Review of an antibody Fv designed against 5-hydroxyisourate hydrolase

The binder covered a patch of bacterial 5-hydroxyisourate hydrolase made mostly of β-strands, where hydrophobic side chains lay beside an arginine and acidic loop residues. All structures and binding effects described here were computed, not measured.

Target: MSAITTHVLDTSRGRPAAGVAVLLETRIAGGGWRVVGRGTTDDDGRLRDLLPPDFALEEGSYRLTFDAASYFAAQGTKGFYPEVSVTFVVRDAGAHYHVPLLLSPYGYTTYRGS

Starting design: VH: QVQLQESGPGLVKPSETLSLTCTVSGFSVLFFLGHWVRQAPGKGLEWLGVIYSPDDAYYNTPFTSRLTISVDTSKNQFSLKLSSVTAADTAVYYCARSQKSAIDHWGQGTLVTVSS VL: EIVLTQSPDFQSVTPKEKVTITCRASQSVSNILHWYQQKPDQSPKLLIKHASTLESGIPSRFSGSGSGTDFTLTINSLEAEDAATYYCQQGYSPKTTFGQGTKLEIK

Backbone model:
């Protein structure tokens, strides 16, 4: 289990969203972003190994980006979002951060889960 | 359906630059790493390099002075330029993608011959 | 540079036999070692990732084991279609490397 995890549910189908590509970035000095992890959701719509096992989580801003377009295209469905990006703050480097996505073709919800 | 396709000239003259493009579909180059791997006739696989992001690539040590790999996310493509080629650079060139270091999809390969 | 040495370089095998191919790394690569199959005039195909995880669509007669420096690809009950060249690849270093290959032929 990495320090940052996600779970994607396809709310238009009431099922896990398998095969969603995900990118994790951290904000760096100067206002840019650096990629720190990539992964793809499993058959249960989960991504548990987004960061390397020895990654030292630091306080700061992180951004998850989900490839919604490729997911819905594989389903034969039109969607509104080419991708979905969620920026959040790590204030406690020792904590675990679970950031799920409830995804449909024309809407999404995200929150900090457990 | 995930696909990768190499394109470029099949014949390159010695001392010139070999230039190849990998066009992908079924995924975005933003979410996966792009690799170039070659195979000389009758030989094994030789890894050339990988691109993580526009400013972040790693190259096999013998090629660091001659090889550039680039990515264009707007075109969903990544590319290889290998300068100062010789007959030793004749090979089948593959583009491929990885996530978490495993190369799970490969292009069909394109033969590049270096000959005058 | 992390050097991967495969054994044997070549093996002639009988159908239905168990076949074992080894890959030894010059330094630890943890479990970050992958196996590929390449048939003549074809692109490589991922068989096993992270030492032991079977890629989707790969027959269950293929398995992988090992960690650190010593890794094994096993084909239980070889089939004629398994005649190919097999490569290991480490992804532990940003500069990935391949083994020299092991060619399997059917007797």

Numbering is sequential along each chain. Binder residues are marked VH or VL, and unmarked residues are the target's.

Round 1 combined VH G26→T, at a glycine that grazed S70, with VH F32→D, at a ring resting on A21. Predicted affinity fell sharply. No reliable pose emerged; a carboxylate may suit the nonpolar A21 poorly, though either replacement could have been responsible.

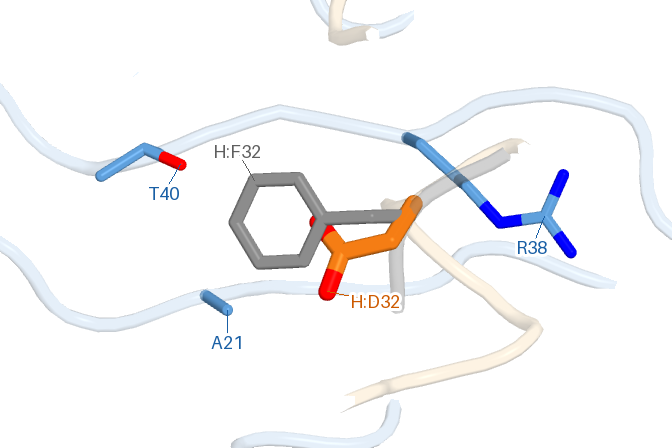
VH F32→D overlaid on the earlier pose near A21, R38 and T40, with the old side chain gray, the new one orange and target residues blue. Each close-up shows one of several predicted models, with close polar atoms joined by dashes; the description keeps to bonds found in a majority of the models.

Round 2 tried VH F31→E and VH F32→Y. The first ring lay against A21, V22, L23, T65, F66 and D67, the second against A21. The modelled interface deteriorated badly, and the binder could not be placed with confidence. Putting a charge into that largely hydrophobic patch was the likelier cause.

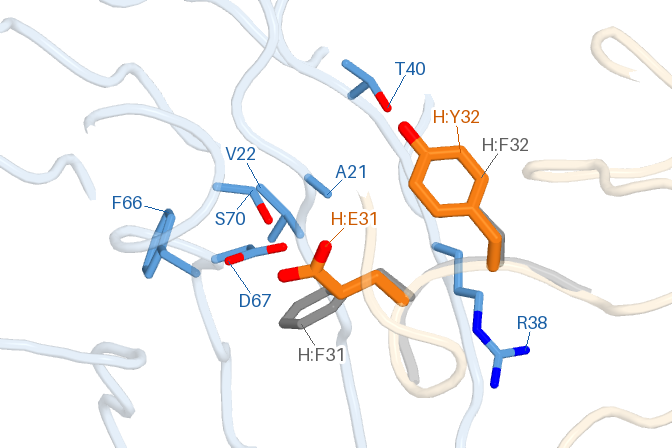
VH F31→E and VH F32→Y overlaid on the earlier pose near A21, V22 and F66.

Round 3 made VH Y52→P in CDR-H2, where the tyrosine's backbone hydrogen-bonded to R38. Predicted affinity rose, and this became the working design. Proline kept the bond, and VH F31 gained its own backbone bond to R38, perhaps because the loops settled differently around the arginine.

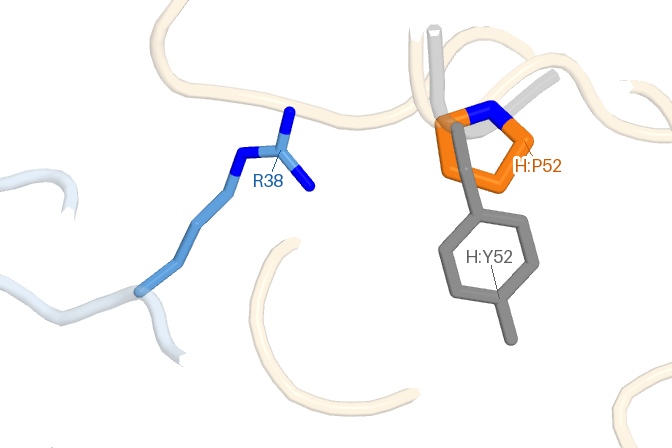
VH Y52→P beside R38.

Round 4 paired VH L33→M, at a leucine packed against R38, with VH A102→Y, at an alanine without lasting target contact. The modelled interface improved, and both were carried forward. Methionine only brushed R38 and tyrosine found no steady partner, so the contacts did not explain the gain.

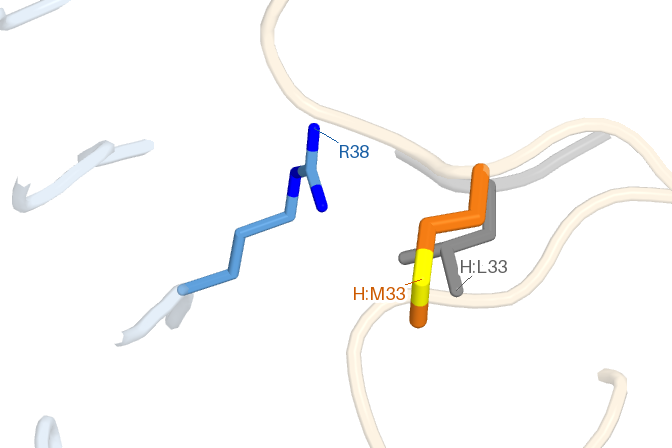
VH L33→M beside R38.

In round 5, VH F31→Q replaced the ring on the hydrophobic patch and VH P52→S replaced the proline; both old residues bonded to R38 through their backbones. Predicted affinity fell steeply, with no dependable pose. Loss of aromatic packing was a plausible cause, although serine was not tested separately.

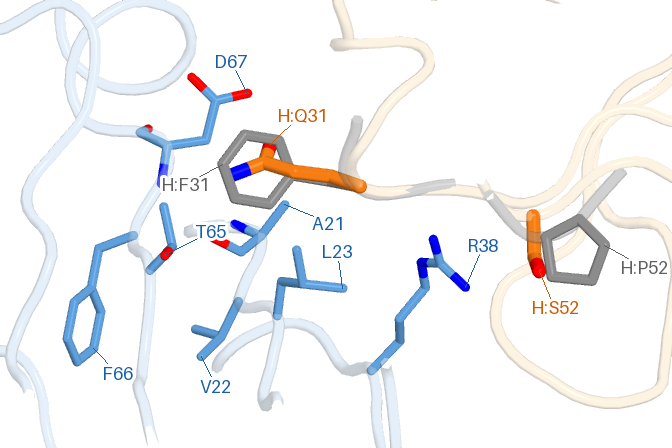
VH F31→Q and VH P52→S overlaid on the earlier pose near L23, R38 and F66.

Round 6 made VH P52→Y alone, at the proline bonded to R38. Predicted affinity was essentially unchanged, and the working design kept proline. Tyrosine made the same backbone bond, suggesting that proline's earlier advantage depended on the surrounding sequence.

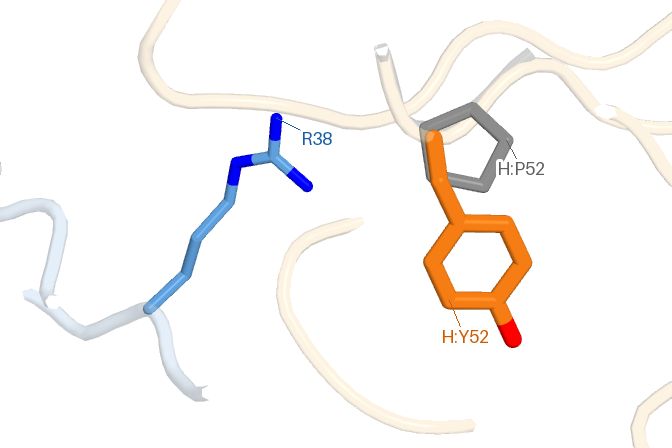
VH P52→Y beside R38.

Round 7 exchanged both rings that met A21, through VH F31→M and VH F32→L. The modelled interface deteriorated greatly. Methionine retained part of the patch but lost V22, F66 and the R38 bond, while leucine merely skimmed R38. Neighbours gained some contacts, but VH L30 lost L23 and R38. Hydrophobicity alone apparently could not substitute for the rings' shape.

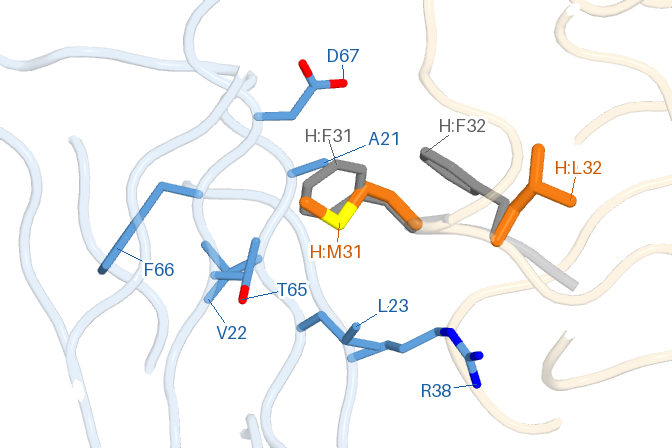
VH F31→M and VH F32→L with A21, V22, R38 and F66.

Round 8 tested VH M33→W, where methionine lightly touched R38. A large fall in predicted affinity followed. Tryptophan packed against R38, as the original leucine had, so closer contact here was no evident benefit; its bulk may have disturbed the arginine or nearby loops.

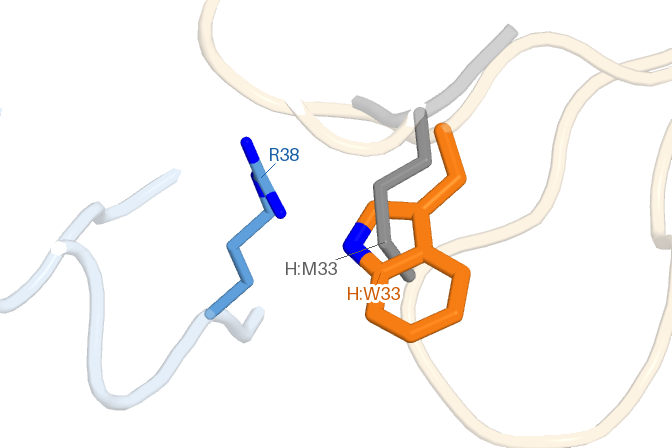
VH M33→W beside R38.

Round 9 joined VH F32→W, at the ring on A21, to VH K100→S in CDR-H3. The lysine formed a salt bridge with D49 and hydrogen-bonded to the backbones of R38 and D49. Predicted affinity fell far below that of the working design. Tryptophan only grazed A21, R38 and T40, and serine, uncharged and probably too short, held no steady contact. Either loss could have mattered.

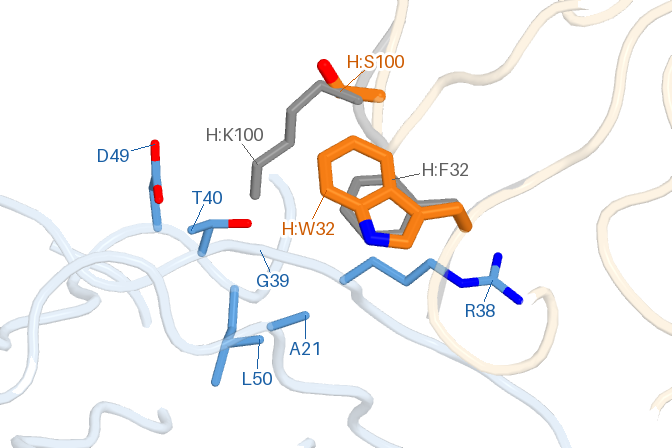
VH F32→W and VH K100→S with A21, R38 and D49.

Round 10 combined VH S28→G, at a serine glancing off D67 and S70, with VH P52→Y, at the proline bonded to R38. The modelled interface improved, and both entered the working design. Glycine's backbone bonded to D67, and tyrosine kept the R38 bond while packing against V35, although VH L30 lost L23. Since tyrosine alone had been neutral, glycine probably contributed, perhaps by letting the loop turn toward D67.

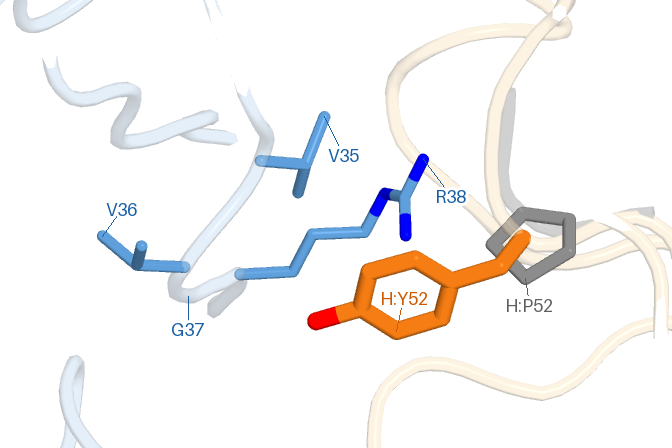
VH P52→Y alongside V35, V36, G37 and R38.

Round 11 made VH F27→K, at a ring in only faint contact with D67 and S70. Predicted affinity fell heavily. Lysine brushed G19, A21, D67 and S70, and VH F32 lost its packing on A21. The replaced phenylalanine may have braced CDR-H1 from within.

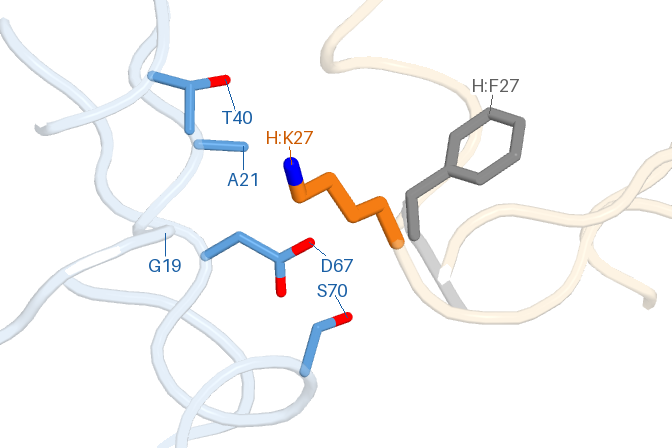
VH F27→K near G19, A21, D67 and S70.

Round 12 brought VH G28→N, at the glycine bonded to D67, and VH Q99→H. The glutamine lay along R38 and G39, hydrogen-bonding to the backbones of G39 and T40 and to the T40 side chain. The modelled interface deteriorated severely. Asparagine only skimmed D67 and S70, and histidine kept just the G39 packing. The lost hydrogen bonds probably outweighed the return of VH L30 to L23.

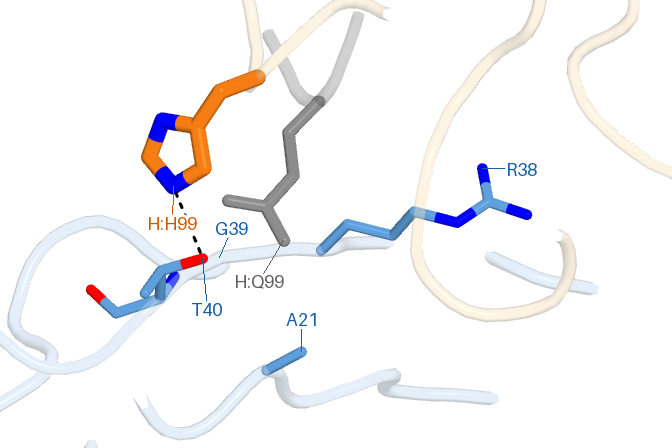
VH Q99→H beside R38, G39 and T40.

Round 13 applied VH F31→L and VH F32→W to the rings covering the patch around A21. The result was a steep fall in predicted affinity, with no trustworthy pose. Leucine may have underfilled the patch, or tryptophan may have crowded its edge.

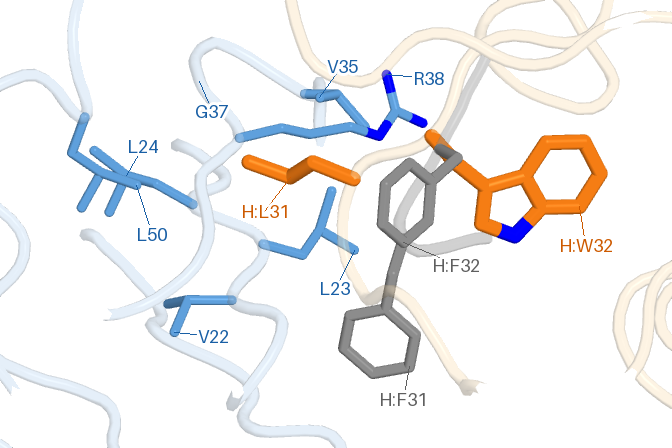
VH F31→L and VH F32→W overlaid on the earlier pose near V22, L23 and R38.

Round 14 made VH G28→Y and VH Q99→S, replacing the residues bonded to D67 and to G39 and T40, respectively. The modelled interface deteriorated markedly. Tyrosine leaned on D67 without the backbone bond, and serine scarcely reached the strand from R38 to T40. VH L30 regained L23, but added packing again seemed a poor trade for hydrogen bonds.

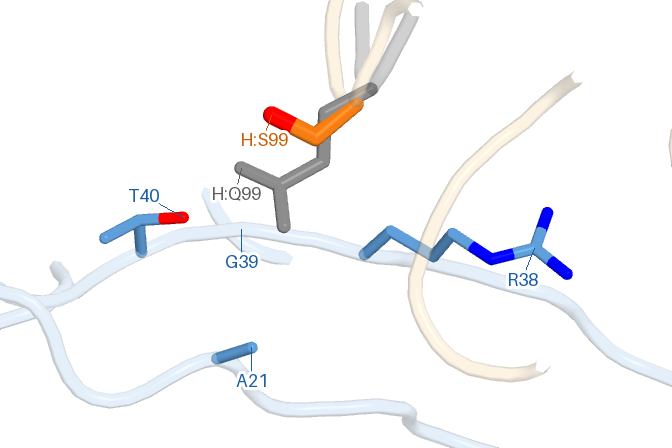
VH Q99→S beside R38, G39 and T40.

Round 15 paired VH L30→K, at a leucine whose backbone bonded to R38, with VH D56→V, at an aspartate lacking stable target contact. Predicted affinity rose, and both were kept. Lysine preserved the bond and added a salt bridge to E83, while valine made no lasting contact. The bridge was the likelier explanation, though neither replacement was isolated.

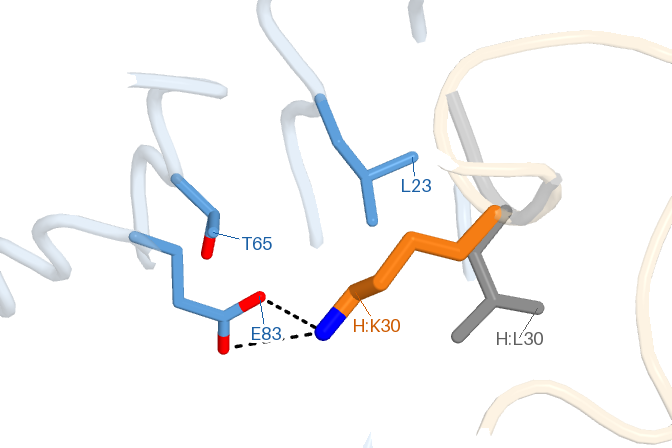
VH L30→K near L23, T65 and E83.

That design was the best overall, with predicted affinity far above the start. It carried VH S28→G, VH L30→K, VH L33→M, VH D56→V and VH A102→Y, with VL unchanged, and its interface was modelled with confidence.

Final design: VH: QVQLQESGPGLVKPSETLSLTCTVSGFGVKFFMGHWVRQAPGKGLEWLGVIYSPDVAYYNTPFTSRLTISVDTSKNQFSLKLSSVTAADTAVYYCARSQKSYIDHWGQGTLVTVSS VL: EIVLTQSPDFQSVTPKEKVTITCRASQSVSNILHWYQQKPDQSPKLLIKHASTLESGIPSRFSGSGSGTDFTLTINSLEAEDAATYYCQQGYSPKTTFGQGTKLEIK

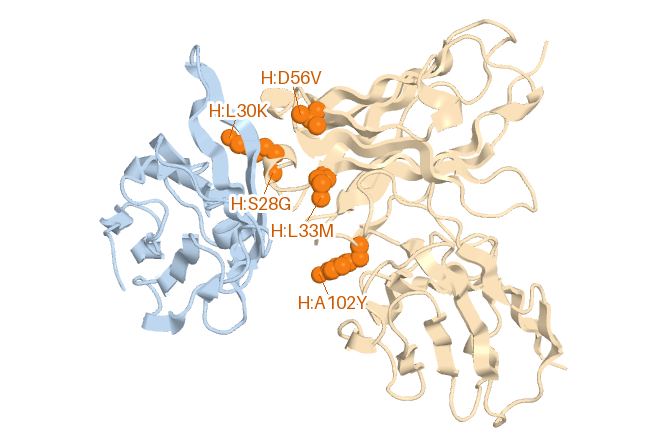
The final complex, with the target pale blue, the binder pale orange and side chains that differ from the start as orange spheres.

The predictions favored VH F31 on the patch around A21, L23 and F66, with VH F32 beside it and VH F27 apparently supporting the loop. Around that core they favored long polar side chains: VH Q99 for G39 and T40, VH K100 for D49 and VH K30 for E83. Backbone bonds completed the interface, from a flexible VH G28 to D67 and from either tyrosine or proline at VH position 52 to R38. Although much of the evidence came from paired replacements, the predictions argued against exchanging the CDR-H1 phenylalanines, even for other hydrophobic residues, placing tryptophan at VH position 33, or shortening the polar side chains that reach the target from CDR-H3.